The target was a thioesterase domain-containing protein from Betaproteobacteria.

Target sequence: MSGKPSKRALAQLLGRSRFMRAYGFQLVSADDDSCTISMPFRRALERPGGTVNGPALMAAADCAMWMAIKRHIGIEHDAVTAELNTAFLNAARRETVYCTARILKLGKRMIYGTAECHDRRGKLFTHHSVTYARI

Starting nanobody, numbered sequentially rather than by an antibody scheme: QVQLVESGGGLVQAGGSLRLSCAASGFTSSITAMRWYRQAPGKEREWVAAIIVSSGLTYYADSVKGRFTISRDNAKNTVYLQMNSLKPEDTAVYYCNVDSRRGGEPTEDYWGQGTQVTVSA

Modelled complex:
Amino acid sequence: MSGKPSKRALAQLLGRSRFMRAYGFQLVSADDDSCTISMPFRRALERPGGTVNGPALMAAADCAMWMAIKRHIGIEHDAVTAELNTAFLNAARRETVYCTARILKLGKRMIYGTAECHDRRGKLFTHHSVTYARI
Amino acid sequence: QVQLVESGGGLVQAGGSLRLSCAASGFTSSITAMRWYRQAPGKEREWVAAIIVSSGLTYYADSVKGRFTISRDNAKNTVYLQMNSLKPEDTAVYYCNVDSRRGGEPTEDYWGQGTQVTVSA
């Protein structure tokens, strides 16, 4: 693999993923330091009480980390989630959620990083530690 | 003790510029977001701009897009608001607002005392 995938290439990969379509994820930024996706508010993602459900926030974190990994190892190489740990810190209201992922260790077999869901004003909804296994 | 100190406010004519600063001190936890809000007389406080520490991404209220720029100095825990093409409608007390947290604990937010910006016609 020569060179890291472009933002456009990563966005195309994200767009063709059936698993992610229900959430409406869009790639906001992708660089060497971090990768950010957005998840628009949709009624299907709402829990009783008018907030974004926890599993949707976890899906955003997993997706952001997946994009960050693809940015670093290339689209043609694969890795799967081995562990995702979530701290639910503040409720996400009926608004677009942004999730920023950073890789902290890029190992031969295991990849470790963090992800944070927040609004556009920087209110932190969740913090995640995420481990992927290269396959 | 956590403190946020805004500076840089003042009187300026329409079309002019000001640069606000907010120095954050006394934090023992990680700062996660830094923001500017403003409150005009008789109105509710409104969000103006934010910078997300983890990504460096910036966001703006529609009323200030293209005129205001938020930035930070990572080494000094200082956030800035460059305000260009100022209008009388920008007259307000401007407040710095900072999120911080320790590990996996919930965030806590902190507010400064504010700095007055007055834009004359």

All structures and binding outcomes described here were computed, not measured.

The first mutant was R35K/I52M, and its predicted affinity for the target fell sharply. In the starting design, R35 of CDR1 lay against the target's R121 and hydrogen-bonded to its backbone, while I52 of CDR2 rested on the target's H118. The mutant could not be placed reliably on the target. Lysine keeps the charge of arginine but lacks its flat guanidinium group, and methionine is more flexible than isoleucine, so either mutation might have loosened the fit. The starting design remained the template, the best design so far and the basis for the next mutant.

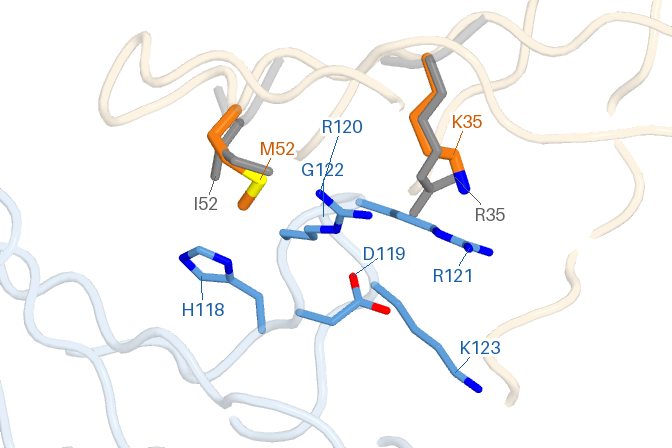
R35K/I52M laid onto the template's pose near target residues H118 to K123, with old side chains in gray, new ones in orange and the target's residues in blue. These views use one predicted model apiece and draw its polar contacts as dashes; some don't hold up in repeat predictions, and the text doesn't count them.

For the Y59G/G104L mutant, the modelled interface bound about as well as the template's. Y59 of CDR2 had packed against the target's Y98 and R120, whereas glycine only grazed R120. In CDR3, leucine at 104 reached the target's H127, where glycine had merely brushed the target's L89. Elsewhere, the binder's L57 traded the target's T36 for Y98, and R35 and T107 lost some packing. Gains and losses may have cancelled, and neither mutation was kept.

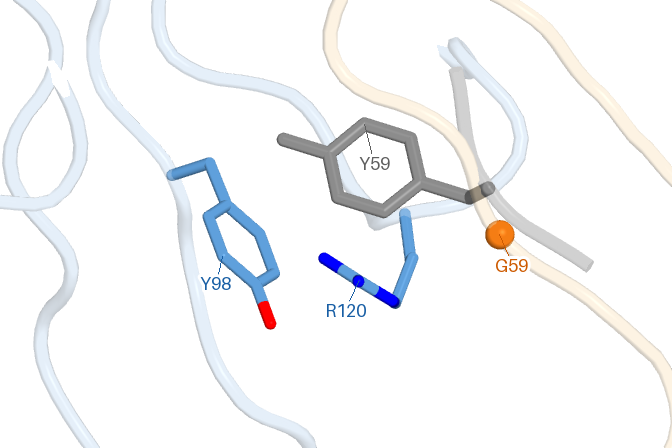
Y59G beside the target's Y98 and R120.

I52R left the nanobody a much weaker binder in the prediction. The isoleucine's contact with the target's H118 gave way to no dependable binding arrangement. A long, positive side chain probably suited this site poorly, since it replaced a compact hydrophobic one close to the target's R120 and R121.

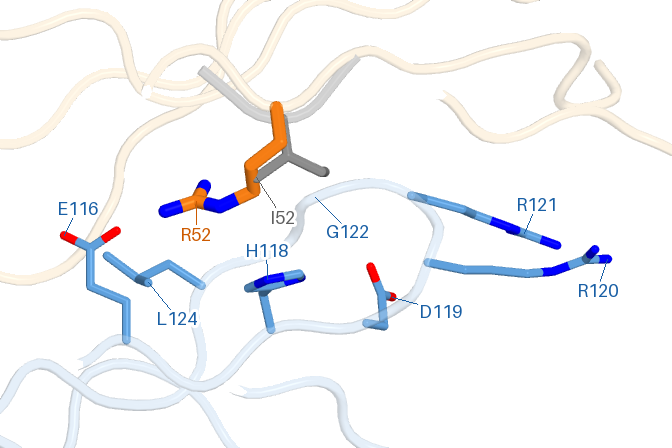
I52R laid onto the template's pose near the target's H118, R120 and R121.

The computed verdict on P106G was beneficial. This CDR3 proline had only skimmed the target's L89, and glycine skimmed both L89 and N90, while the binder's Y59 lost its packing on the target's Y98. These contacts did not explain the gain. Removing proline's ring frees the backbone, which may have let the loop settle more comfortably. P106G was carried forward in the new template.

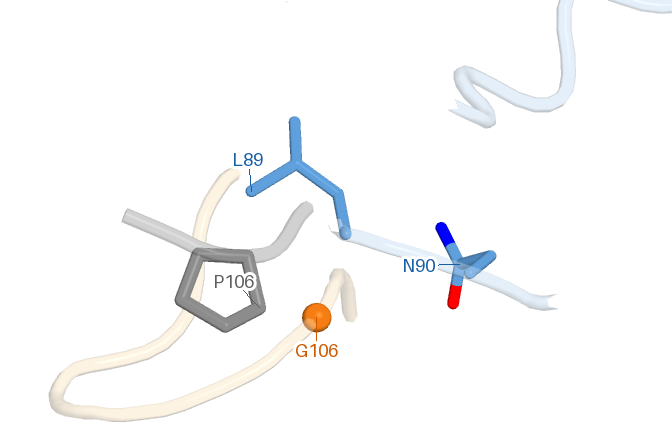
P106G beside the target's L89 and N90.

With R101L, predicted affinity was roughly maintained. In the template, this CDR3 arginine packed against the target's L89, and leucine made only light contact with L89 and L124. The positive charge thus seemed dispensable in this setting, perhaps because the hydrocarbon part of the arginine was what met the target's leucine. The template kept R101.

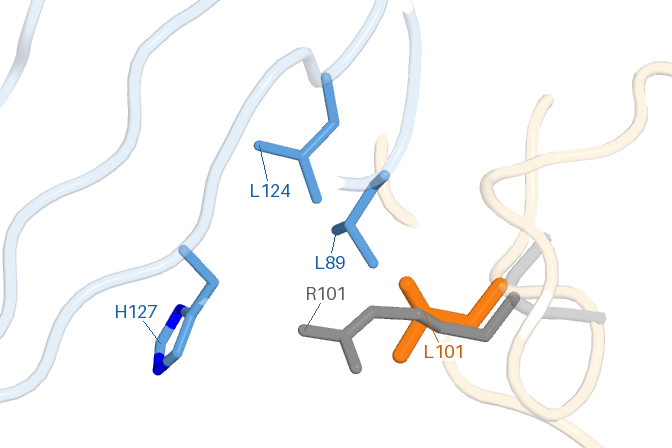
R101L near the target's L89, L124 and H127.

The Y59R/R101S mutant was modelled to bind worse. Y59 had lain against the target's H118 and R120. Arginine still packed on R120 and added a hydrogen bond to its backbone, but gave up H118. Serine at 101 lost the target's L89 and found no lasting partner. The binder's T107 gained a backbone hydrogen bond with the target's N90, while its A33 came away from the target's G122. The new hydrogen bonds apparently did not repay the lost packing, though the cost could not be divided between the mutations.

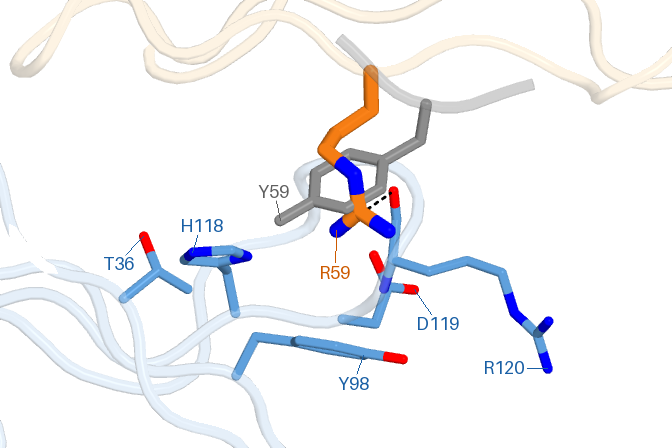
Y59R near the target's Y98, H118 and R120.

T32Q/R35Q/S54G made for a far weaker predicted binder, with no trustworthy placement on the target. In the template, T32 of CDR1 had just reached the target's L124, R35 had gripped the target's R121, and S54 of CDR2 had hydrogen-bonded to the target's E116. Glutamine is shorter than arginine and may have been unable to reproduce that grip, while glycine has no hydroxyl to offer E116. Suspicion fell again on the loss of R35, but it had not been changed alone.

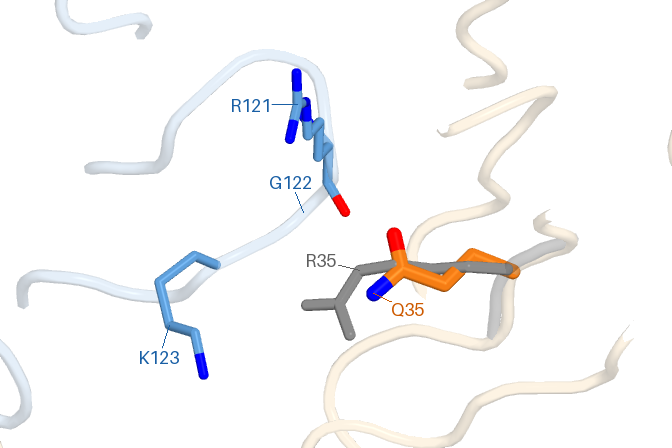
R35Q laid onto the template's pose near the target's R121, G122 and K123.

L57V/Y59K/D99E was judged strongly detrimental to predicted binding. L57 of CDR2 had packed on the target's T36, Y59 on its H118 and R120, and D99 of CDR3 had been in marginal contact with its K123. No reliable complex emerged for the mutant. Valine shortened the reach toward T36, and lysine brought a positive charge next to R120. Since an earlier mutant had tolerated glycine at 59, loss of the aromatic ring alone seemed an insufficient explanation.

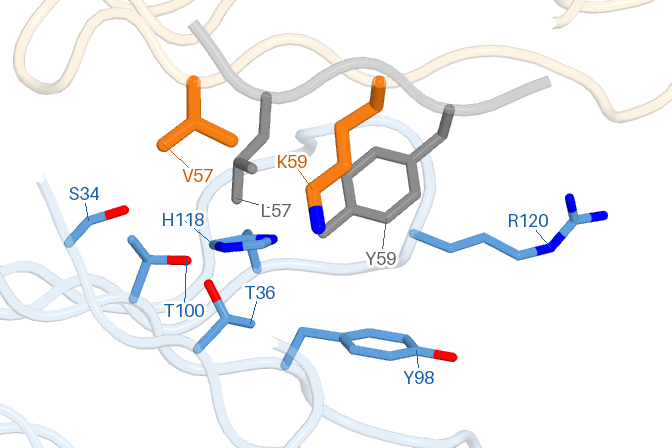
L57V and Y59K near the target's T36, Y98, H118 and R120.

Affinity was predicted to worsen greatly with T107S. The CDR3 threonine had hydrogen-bonded to the target's N90 and K123, and with serine the binder had no well-defined position. Serine retains the hydroxyl and lacks only a methyl group. The branched shape of threonine may therefore have mattered, either by orienting the hydroxyl or by supplying a little nonpolar surface.

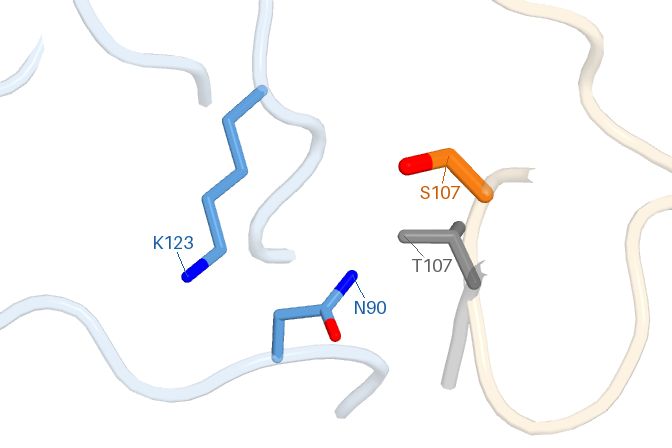
T107S beside the target's N90 and K123.

For S54L/G104N/E105K, the computed interface bound better. Leucine at 54 exchanged the serine's hydrogen bond to the target's E116 for packing across T100, R102 and E116, which lie on neighbouring target strands. Such polar residues still offer carbon surface along their side chains. In CDR3, positions 104 and 105 had made no lasting contact, and now N104 brushed the target's A87 and L89, and K105 its L89. The binder's L57 also gained the target's S29 and its R101 the target's H127, while I52 lost the target's G122. The leucine made the most visible difference, but its share of the gain was not isolated. All three mutations entered the template.

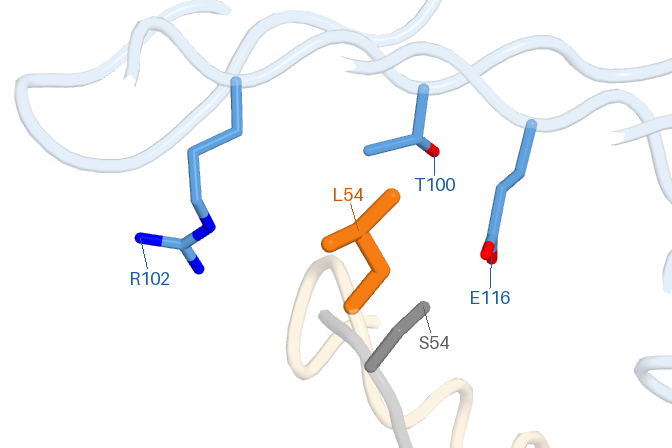
S54L beside the target's T100, R102 and E116.

R101S, this time on its own, left a much weaker binder by prediction. The arginine had spanned the target's L89 and H127, whereas serine barely reached L124. Together with the earlier tolerance of leucine, this suggested that the position needed side-chain bulk more than charge, although the two mutations were made on different templates.

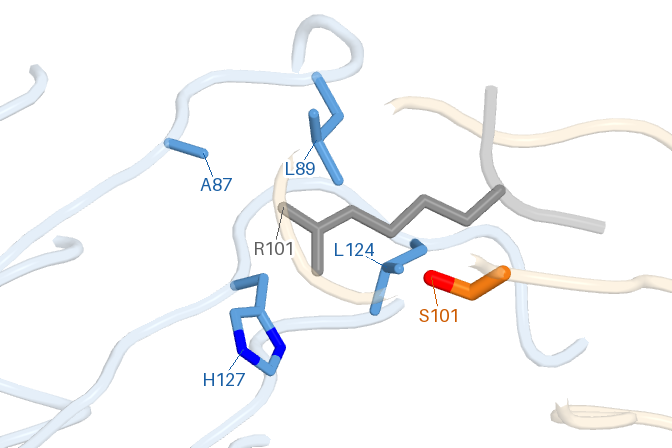
R101S near the target's A87, L89, L124 and H127.

The prediction for N104Y/K105L was unfavorable. The light contacts of N104 and K105 around the target's A87 and L89 disappeared, and neither replacement found a steady partner. The binder's L57 also slipped off the target's S29. Greater hydrophobicity at this part of CDR3 apparently offered nothing when the side chains did not engage the target.

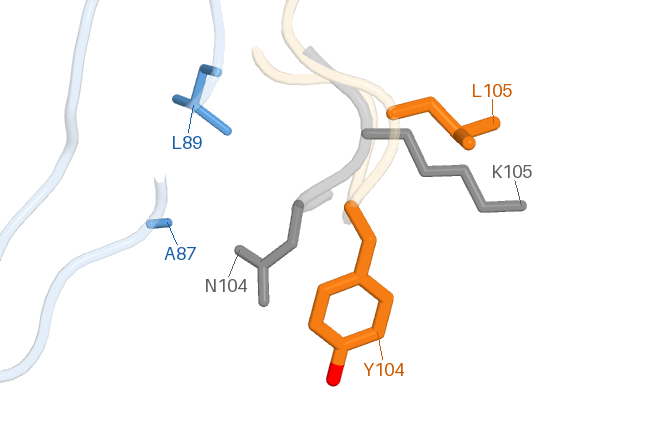
N104Y/K105L near the target's A87 and L89.

With I52F/L54T, predicted affinity dropped steeply, and the binder could not be positioned with confidence. Phenylalanine may have been too bulky for the place that I52 occupied against the target's H118, and threonine too short to cover the target's T100, R102 and E116 as L54 had. Either could have been responsible, although every replacement of I52 so far had accompanied a large predicted loss.

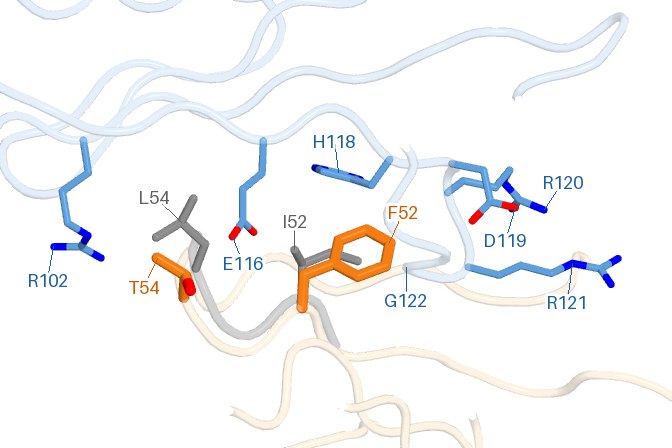
I52F/L54T laid onto the template's pose near the target's R102, E116 and H118.

The A50D mutant was modelled to bind far worse and yielded no credible complex. A50 of CDR2 had sat against the target's R121. An aspartate might seem a natural partner for arginine, but a salt bridge needs room and suitable geometry. Here the carboxylate probably crowded a close contact and was costly to strip of water.

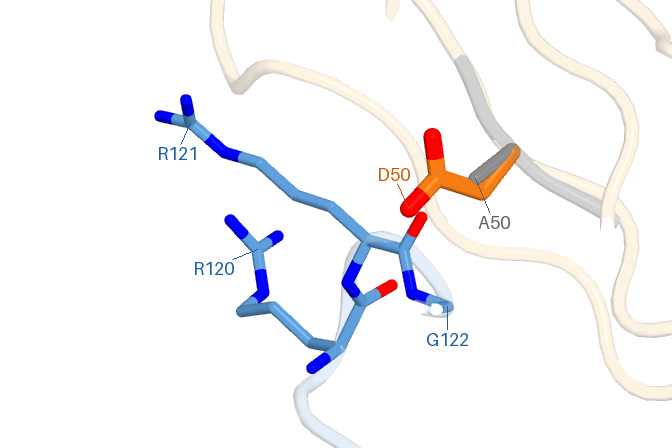
A50D laid onto the template's pose near the target's R120, R121 and G122.

T107Y left the binder far weaker in the calculation, again without a settled position. In this template, the threonine hydrogen-bonded to the target's N90 and packed on its L124. Tyrosine carries its hydroxyl much farther out, on a large ring. With both a smaller and a larger hydroxyl-bearing residue disfavored, the site appeared to select for threonine's size and shape.

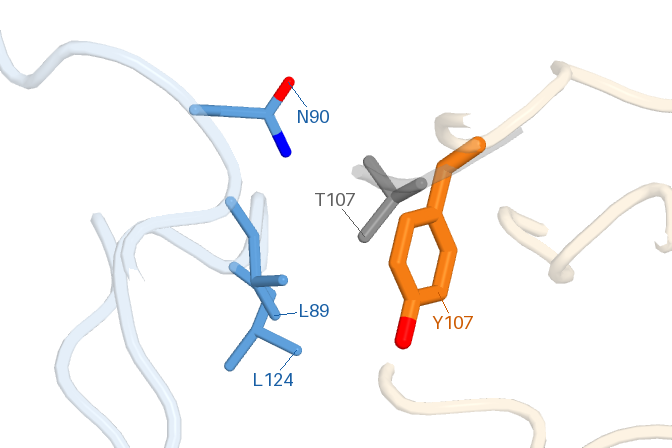
T107Y near the target's L89, N90 and L124.

S55G/L57E proved beneficial in the prediction. In CDR2, S55 had packed on the target's T100, and glycine lay lightly against its D31, S34 and T100. Glutamate at 57 replaced the leucine's packing on the target's S29 and T36 with a hydrogen bond to S29, and the binder's Y59 regained the target's H118. A carboxylate is a good acceptor for a serine hydroxyl, and glycine may have eased the turn of the loop, but the two effects were not separated. Both mutations joined the template.

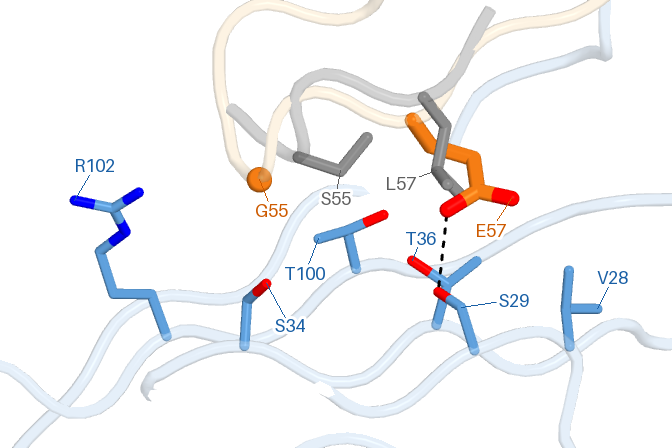
S55G/L57E near the target's S29, S34, T36 and T100.

With L54Y/G103M, predicted affinity worsened greatly. Tyrosine kept the leucine's packing on the target's T100, R102 and E116, lost A115, and packed on T114 while hydrogen-bonding to its side chain and backbone. Methionine in CDR3 lost the glycine's slight contact with the target's L89. The binder's I52 regained the target's G122, and R101 formed a salt bridge with the target's E116 but left L89. The added contacts did not account for the decline. Loss of packing at L89, or strain from replacing a loop glycine, may have outweighed them, and the template was retained.

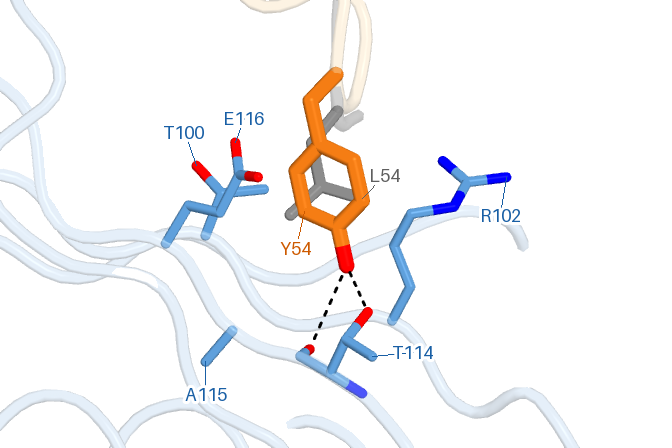
L54Y near the target's T100, R102, T114, A115 and E116.

The best design overall was therefore S54L/S55G/L57E/G104N/E105K/P106G. It was predicted to bind far better than the starting nanobody, through a confidently modelled interface.

Final sequence: QVQLVESGGGLVQAGGSLRLSCAASGFTSSITAMRWYRQAPGKEREWVAAIIVLGGETYYADSVKGRFTISRDNAKNTVYLQMNSLKPEDTAVYYCNVDSRRGNKGTEDYWGQGTQVTVSA

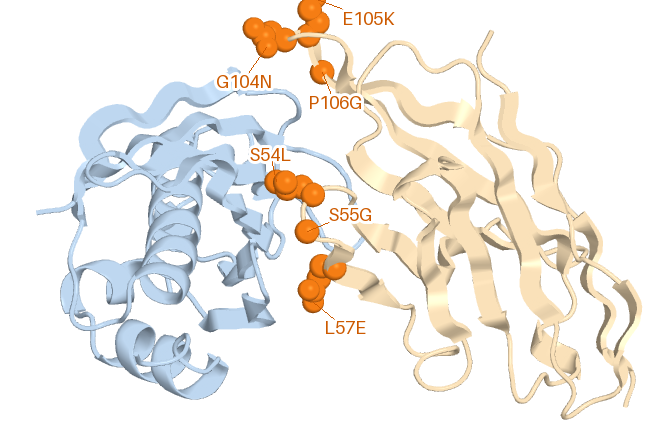
The whole final complex, with the target in pale blue, the binder in pale orange and the side chains that differ from the start as orange spheres.

The predictions favored a close fit around the target's H118 and its R120 to G122 loop. On the binder, this meant arginine at 35 to bond with the loop backbone, a small alanine at 50 against R121, and isoleucine at 52 against H118. The binder's A33, Y59 and framework residues W47 and Y60 completed this patch, although only Y59 among them was varied. Across the target's strands, the favored combination was leucine at 54 over T100, R102, A115 and E116, glycine at 55, and glutamate at 57 bonded to S29.

In CDR3, the predictions favored a sizeable side chain at 101 against the target's L89 and H127, glycine at 106, and threonine at 107 to meet the target's N90 and L124, with the polar N104 and K105 at the margin. They argued against charged residues at 50 or 52, serine at 101, and serine or tyrosine at 107. Less certainly, because other mutations came with them, they argued against replacing R35, G103 or L54, and against a hydrophobic pair at 104 and 105. Extra hydrogen bonds did not by themselves improve predicted binding, which appeared to depend more on side chains of the proper size and shape.